Biochemist: The target is the Spore coat protein U domain-containing protein from Acinetobacter.

Target sequence: MKILIKTAVFTAVLLGSGLTQAATTTASIPMGVEVPKSCTFSNVSTGIVVPEDGTKATGAFTLMCNTGSFWVEYTANSSANGSTYLTSANGTKLKTNMNVAPITGYTVPFNGFYQHGFIGFYGIPVNAFFEVGLQSPITATTEAGVYTDTLNMNVTY

Starting minibinder: GLVDDPEGRQFFEYQLYQLALRSEEEVEETIRRAMRDAKTDAQRRFVRAAARKVRALRREREAAQ

Modelled complex:
């Protein structure tokens, strides 16, 4: 009985002593993935035919970003002095009324430049709209030609 | 109807009510990213104004509870 108790105590001491003399070696393998910032346009209207009678046509796009904020700038290629136009190859202009809606229910007049931010739309699709119509209907005396403009949307994120 | 908002300031106010409902951490992170991504003095002014407004809205809601 005394020998078993002494052996158990001695064994515990030897195990403790052995642990303090261990050598170690270490290696590490790092792992990771990068998710880049992105903003994606989808459902972008490919073209709008502006009605001859002065009623408005609507264009649309969807924007989704994986960032907490982003900025949109709208420009029209055929704009000057606070007015927007459809312009022919001969330089003849038809004055338009344009409006931009960054979201449903929020529509502003557009005079050739507009910018705003989105705050708090992380991963939420934004469905934006624009509308365009002639200020005056086409008549029998309107100069023949193809009258065009382009709305540009630039997103910073 | 049409909103008279040529500089996009009222559009920020329209958005801030929803942002103010989020956690303080989400709000402050959103503001930080907006300031980082602002490229013009006008955009920076908008973000600072938005930040003041959101923080005020949150204080008002907390005081009403």
């Amino acid at each position: 009985m005394k020998i078993l108790i002494k052996t158990a105590v001695f064994t515990a001491v030897l195990l403790g002593s052995g642990l303090t003399q261990a050598a170690t070696t270490t290696a590490s393998i790092p792992m990771g993935v990068e998710v880049p910032k992105s903003c994606t346009f989808s459902n972008v209207s490919t073209g709008i035919v502006v009605p001859e009678d002065g009623t408005k046509a609507t264009g649309a796009f969807t924007l989704m970003c994986n960032t907490g904020s982003f900025w949109v700038e709208y420009t029209a290629n055929s704009s000057a002095n606070g007015s927007t136009y459809l312009t022919s190859a001969n330089g003849t202009k038809l004055k338009t009324n344009m409006n931009v809606a960054p979201i449903t229910g929020y529509t502003v007049p557009f005079n050739g430049f507009y910018q705003h931010g989105f705050i708090g739309f992380y991963g939420i699709p934004v469905n934006a709209f624009f509308e365009v119509g002639l200020q005056s209907p086409i008549t029998a005396t309107t100069e023949a030609g193809v009258y065009t403009d382009t709305l540009n949307m630039n997103v910073t994120y | 109807g049409l909103v008279d908002d040529p500089e996009g300031r009222q559009f920020f106010e329209y958005q801030l009510y929803q942002l103010a409902l989020r956690s303080e951490e989400e709000v402050e992170e959103t503001i930080r990213r907006a300031m980082r991504d602002a490229k013009t003095d006008a955009q920076r002014r908008f973000v600072r104004a938005a930040a003041r407004k959101v923080r005020a809205l949150r204080r008002e809601r907390e005081a009403a509870q």

Structural biologist: The structures are computed rather than measured, so every effect on binding is a prediction.

Biochemist: Suppose the binder takes phenylalanine 11 to glutamate and lysine 39 to methionine. What happens?

Structural biologist: Predicted binding weakens greatly, so the starting design stays. Phe11, in the binder's first helix, lies against the target's Pro102, Ile103, Tyr106, His116 and Phe118, while loop residue Lys39 meets target Thr156. The variant has no reliable pose, and neither mutation can be singled out.

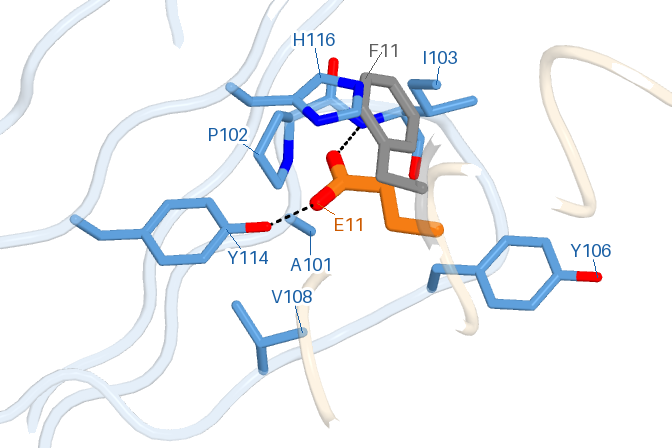
Phenylalanine 11 to glutamate near target Ile103, Tyr106 and His116, with the old side chain gray, the new orange and target residues blue. Here and below, any dashes link polar atoms that lie close in one sampled model; the description keeps to bonds found in a majority of the models.

Biochemist: Glutamate 7 to aspartate with tyrosine 14 to tryptophan: keep or toss?

Structural biologist: Keep; predicted binding improves. In the first helix, Tyr14 reaches only target Ile103, whereas tryptophan also covers Tyr106 and Phe121. A broader ring plausibly suits this hydrophobic patch, though the pose also shifts and loop residue 7 loses its faint contacts.

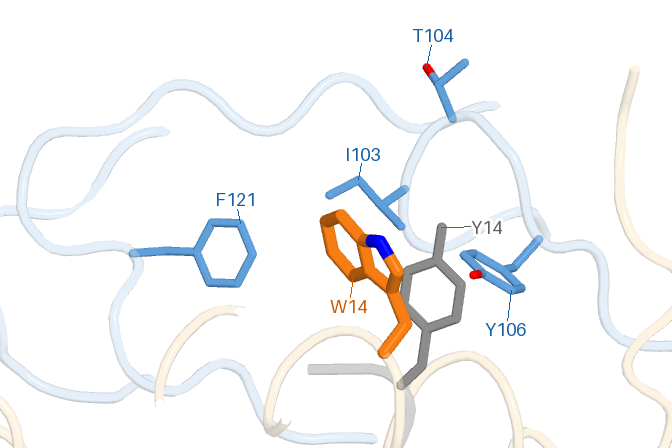
Tyrosine 14 to tryptophan beside target Ile103, Tyr106 and Phe121.

Biochemist: Choose a label for tryptophan 14 to proline with arginine 33 to aspartate: beneficial, detrimental or neutral?

Structural biologist: Strongly detrimental, by prediction, with no dependable pose. Proline removes the large ring and may distort the helix. In the second helix, aspartate reverses the charge of a residue touching target Gly68. Either could be responsible.

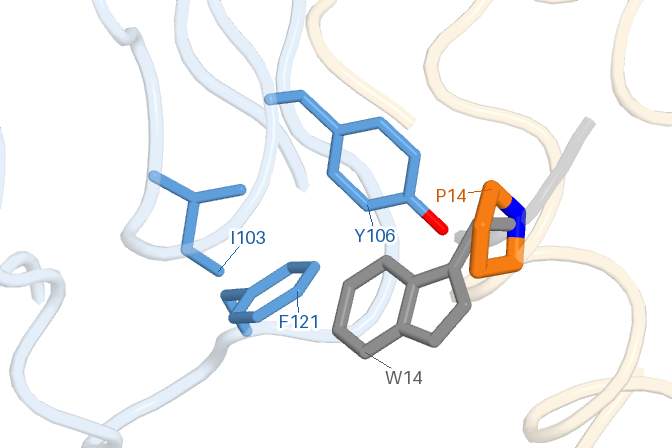
Tryptophan 14 to proline, overlaid on the earlier pose, near target Ile103, Tyr106 and Phe121.

Biochemist: Is the proline 6 to valine variant stronger or weaker than the best design so far?

Structural biologist: Weaker, in the model. Pro6 only grazes target Val108 and Pro109, but with valine the binder's Leu2 and Val3 lose contacts with target Gly105 and Tyr106. Proline's rigidity may hold this N-terminal loop in place.

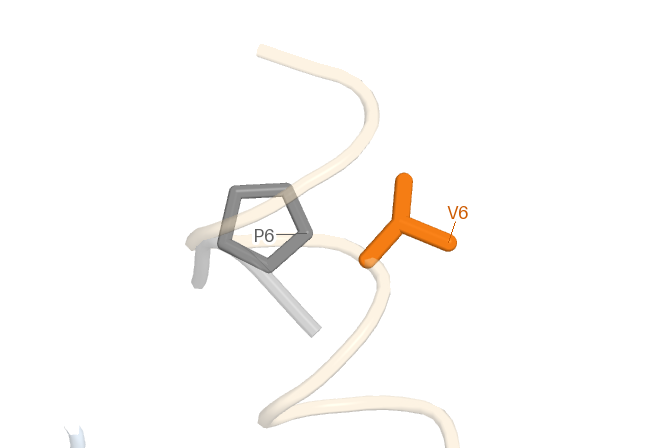
Proline 6 to valine, with the old binder overlaid on the new pose and no target residue close enough to draw.

Biochemist: What would glutamine 10 to lysine do?

Structural biologist: It would likely improve binding, and it is carried forward. Both side chains rest against target Tyr106 from the first helix, so the contacts don't explain the gain.

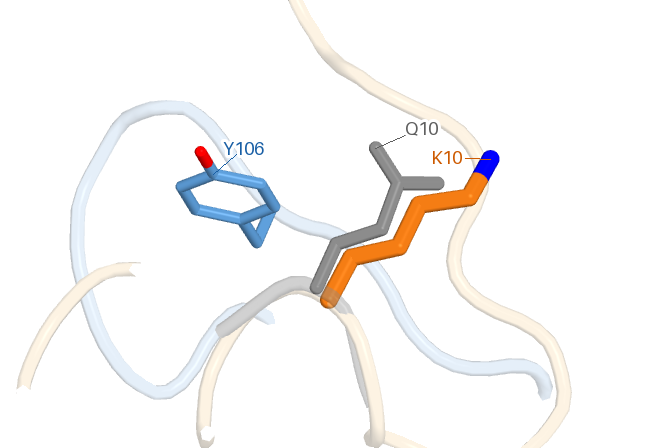
Glutamine 10 to lysine beside target Tyr106.

Biochemist: Keep or toss phenylalanine 11 to glutamate, leucine 16 to valine, arginine 33 to lysine and lysine 39 to methionine?

Structural biologist: Keep all four; modelled binding improves. Glu11 retains contact with target Ile103, Tyr106 and His116 and adds a hydrogen bond to that histidine. Met39 still lies against target Thr156 and Tyr157, without lysine's hydrogen bond, while Val16 and Lys33 make little contact. The binder's Gln43 gains contacts with target Ser69 and Phe70. Glu11 and Met39 fare badly together in the starting design, so their effect apparently depends on the surrounding sequence.

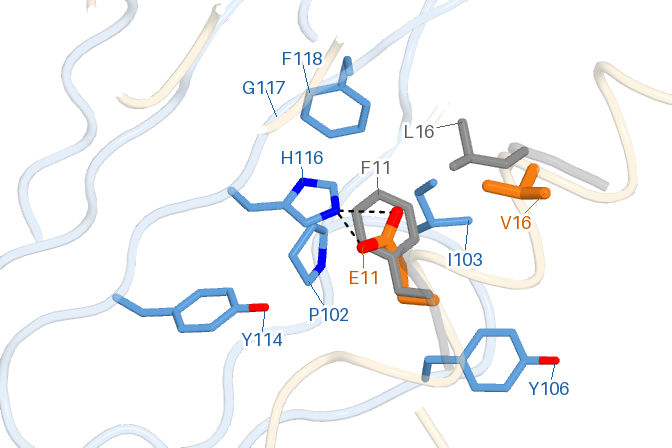
Phenylalanine 11 to glutamate and leucine 16 to valine, with target Ile103, Tyr106, His116 and Phe118.

Biochemist: Which label fits glutamate 11 to leucine, glutamine 15 to glycine, aspartate 37 to glutamate and methionine 39 to glycine?

Structural biologist: Severely detrimental, computationally, with no trustworthy pose. Leucine cannot form Glu11's hydrogen bond. The glycines remove Met39's packing and Gln15's hydrogen bonds to target His116 and the Gly117 and Ile119 backbone. Lengthening the binder's Asp37 may also disturb its salt bridge with target Lys37.

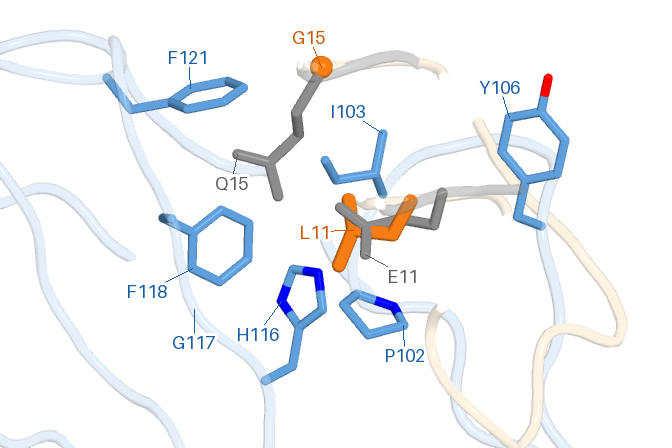
Glutamate 11 to leucine and glutamine 15 to glycine, overlaid on the earlier pose, near target Ile103, His116 and Phe118.

Biochemist: Does alanine 50 to lysine make a stronger or weaker binder?

Structural biologist: Far weaker, by prediction, and no convincing complex emerges. Ala50, in the third helix, sits against target Ile119. A long, charged side chain probably fits poorly in that close, nonpolar contact.

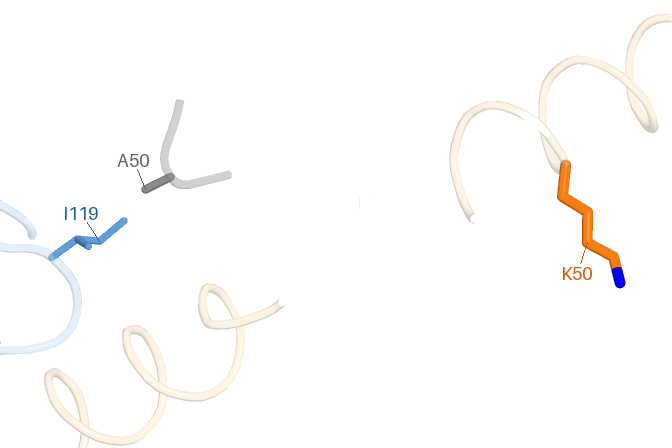
Alanine 50 to lysine, overlaid on the earlier pose, beside target Ile119.

Biochemist: Suppose we change aspartate 4 to leucine?

Structural biologist: Probably little change in binding, so Asp4 stays. Either residue merely brushes target Thr107 from the loop, and a new contact between binder Trp14 and target Thr104 brings no clear benefit.

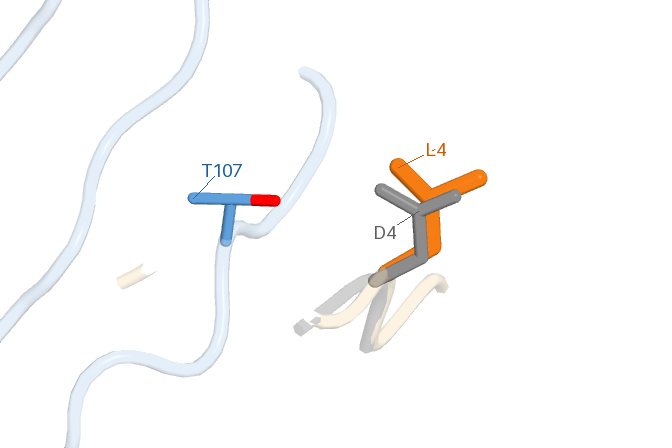
Aspartate 4 to leucine near target Thr107.

Biochemist: Glycine 1 to histidine, aspartate 4 to leucine, alanine 38 to leucine and phenylalanine 46 to tyrosine: keep or toss?

Structural biologist: Toss; predicted binding falls sharply. In the third helix, Tyr46 gains a hydrogen bond to the target's Gly117 backbone but loses Phe118. The three mutated loop positions have little contact before or after, yet binder Val3 loses its backbone hydrogen bonds to target Gly105 and Thr107, which may outweigh the gain.

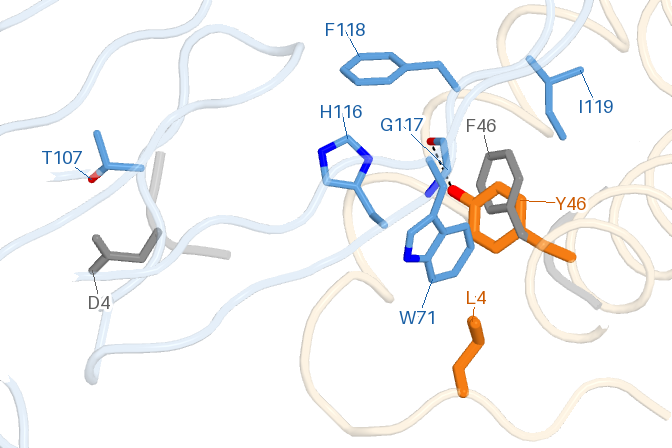
Phenylalanine 46 to tyrosine and aspartate 4 to leucine, with target Trp71, Thr107, Gly117 and Ile119.

Biochemist: How would you label aspartate 5 to threonine, leucine 19 to tryptophan, arginine 22 to aspartate and aspartate 37 to asparagine?

Structural biologist: Highly detrimental in the model, which cannot place the binder reliably. All four original residues engage the target: Asp5 at Tyr106 and Thr107, Leu19 at Ile119, Arg22 at Gly120, and Asp37 at Lys37. Neutral asparagine cannot keep that salt bridge, but it is only one suspect.

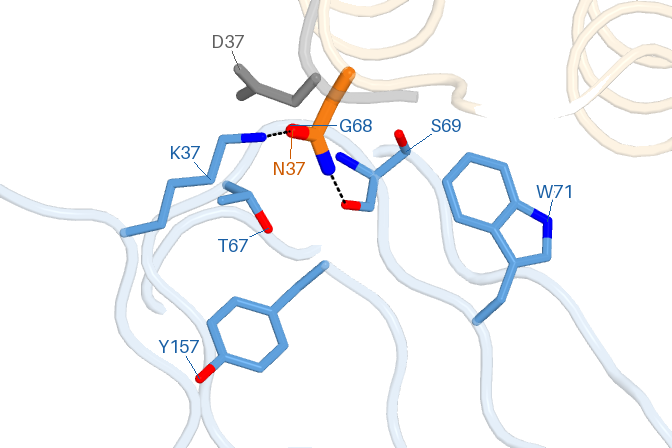
Aspartate 37 to asparagine near target Lys37, Thr67 and Gly68.

Biochemist: Stronger or weaker with glutamate 11 to isoleucine and valine 47 to asparagine?

Structural biologist: Much weaker, as computed. Ile11 keeps the packing but cannot hydrogen-bond to target His116. In the third helix, Asn47 bonds to target Ser69, while binder Gln43 loses its bond to that serine's backbone and Asp37 loses its salt bridge. The new polar group may disturb an established network.

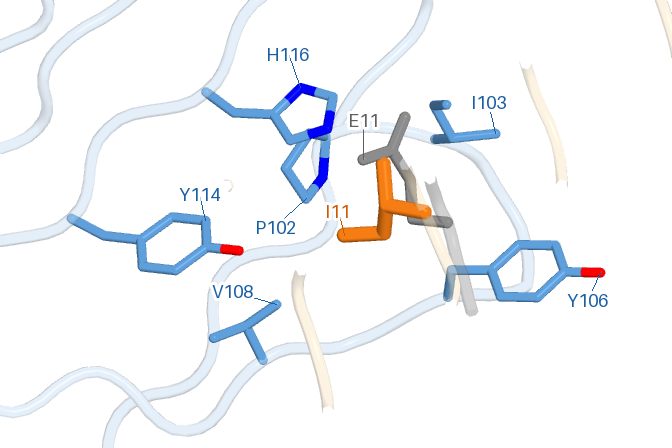
Glutamate 11 to isoleucine near target Ile103, Tyr106 and His116.

Biochemist: What happens with aspartate 4 to histidine, glutamate 11 to aspartate, leucine 19 to glutamate and alanine 50 to phenylalanine?

Structural biologist: Binding would likely weaken substantially. The shorter Asp11 bonds to target Thr104 instead of His116, suggesting that reach matters as well as charge. Glu19 loses target Ile119, although Phe50 still touches it, and His4 stays peripheral. The blame cannot be apportioned.

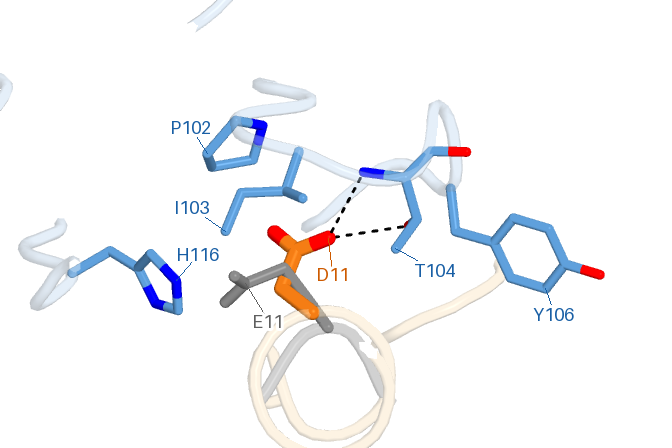
Glutamate 11 to aspartate near target Ile103, Thr104 and His116.

Biochemist: Keep or toss glycine 1 to glutamate, proline 6 to aspartate, tryptophan 14 to phenylalanine and lysine 33 to leucine?

Structural biologist: Toss; expected binding worsens. The smaller Phe14 misses target Phe121. Glu1 and Asp6 make no lasting contact, and Leu33 only skims target Gly68. Binder Val3 loses backbone hydrogen bonds, echoing the earlier replacement of Pro6.

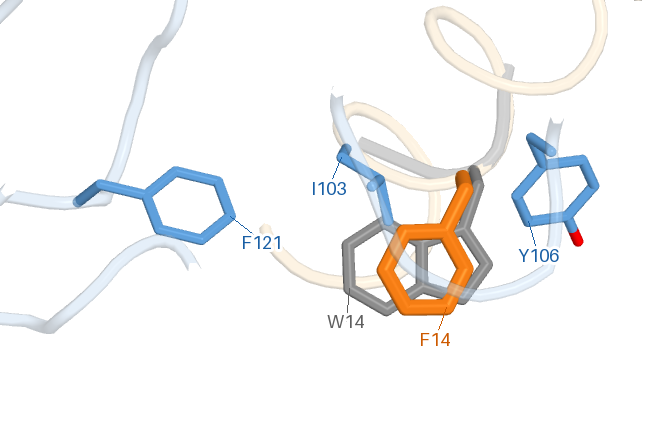
Tryptophan 14 to phenylalanine beside target Ile103, Tyr106 and Phe121.

Biochemist: And your label for alanine 34 to glutamine with methionine 39 to alanine?

Structural biologist: Predicted to be very detrimental, leaving no credible pose. Ala34, in the second helix, lies close to target Ser69 and Ile119, where glutamine may be too bulky. Alanine at 39 probably cannot reach target Thr156 and Tyr157 as methionine does.

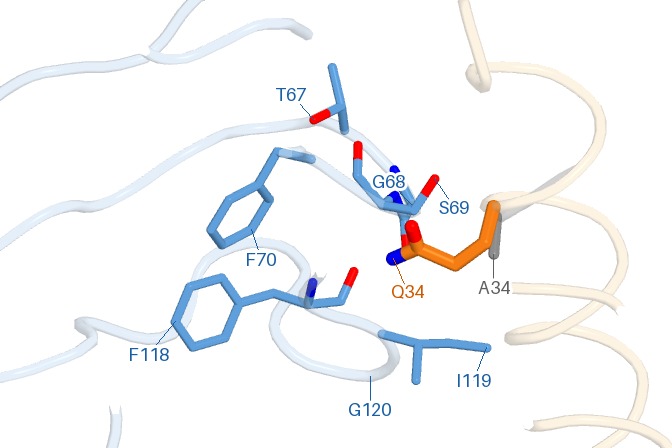
Alanine 34 to glutamine, overlaid on the earlier pose, near target Ser69 and Ile119.

Biochemist: Is binding stronger or weaker with valine 3 to tyrosine, aspartate 5 to phenylalanine, aspartate 37 to asparagine and glutamine 43 to tryptophan?

Structural biologist: Weaker, by prediction. From the third helix, Trp43 extends to target Thr156 and Tyr157, but binder Met39 loses both, perhaps displaced. Tyr3 and Phe5 give up the loop's backbone pairing, and Asn37 trades the salt bridge for hydrogen bonds to target Ser69.

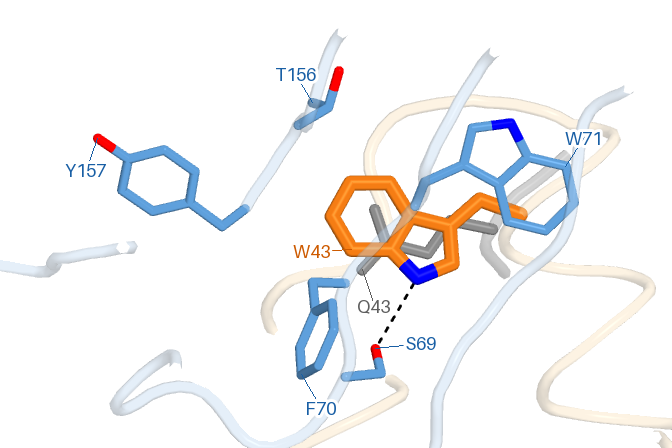
Glutamine 43 to tryptophan among target Ser69, Phe70, Trp71, Thr156 and Tyr157.

Biochemist: Suppose we introduce valine 47 to leucine?

Structural biologist: Binding would probably weaken greatly. Leucine contacts target Ser69 and Ile119 more fully, but binder Asp37 loses its salt bridge and Gln43 loses target Phe70 and the Ser69 backbone. Asparagine here accompanies similar losses, suggesting that this spot has little tolerance for a longer side chain.

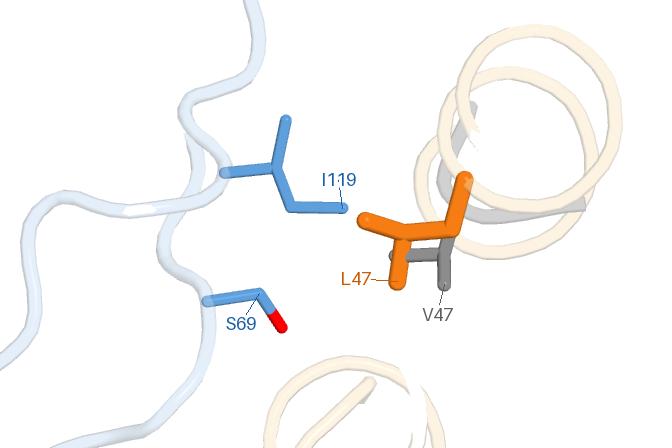
Valine 47 to leucine beside target Ser69 and Ile119.

Biochemist: Which design is best overall?

Structural biologist: The one carrying Asp7, Lys10, Glu11, Trp14, Val16, Lys33 and Met39. It is predicted to bind far better than the start, with a confidently modelled interface.

Final sequence: GLVDDPDGRKEFEWQVYQLALRSEEEVEETIRKAMRDAMTDAQRRFVRAAARKVRALRREREAAQ

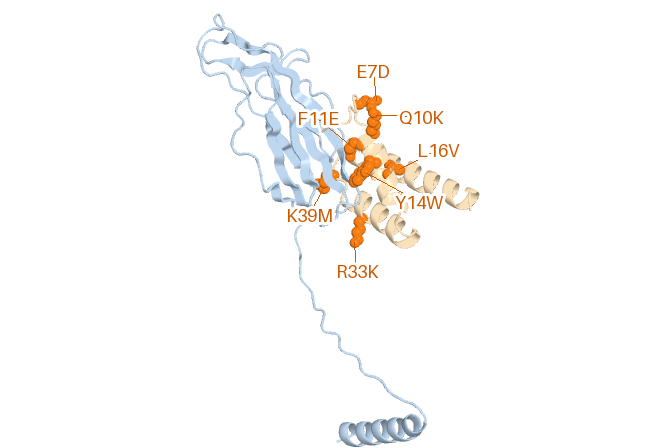
The final complex, with the target pale blue, the binder pale orange and side chains differing from the start as orange spheres.

Biochemist: What does this target want from a binder?

Structural biologist: The predictions favor a broad aromatic at binder position 14, covering target Ile103, Tyr106 and Phe121, with lysine at 10 and hydrogen-bonding Glu11 and Gln15 reaching target His116. They favor backbone pairing from binder Val3 and Asp5 to the target's Gly105–Thr107 loop, apparently supported by Pro6.

Target Ile119 is best met by the binder's nonpolar Leu19, Ala34, Phe46 and Ala50. Alongside, the favored design pairs binder Asp37 with target Lys37, Gln43 with Ser69, and Met39 with Thr156 and Tyr157, though many of these positions change only in combination. The predictions argue against longer side chains at 47 and 50, against replacing Pro6, and against adding a contact at the expense of the surrounding hydrogen bonds and salt bridge.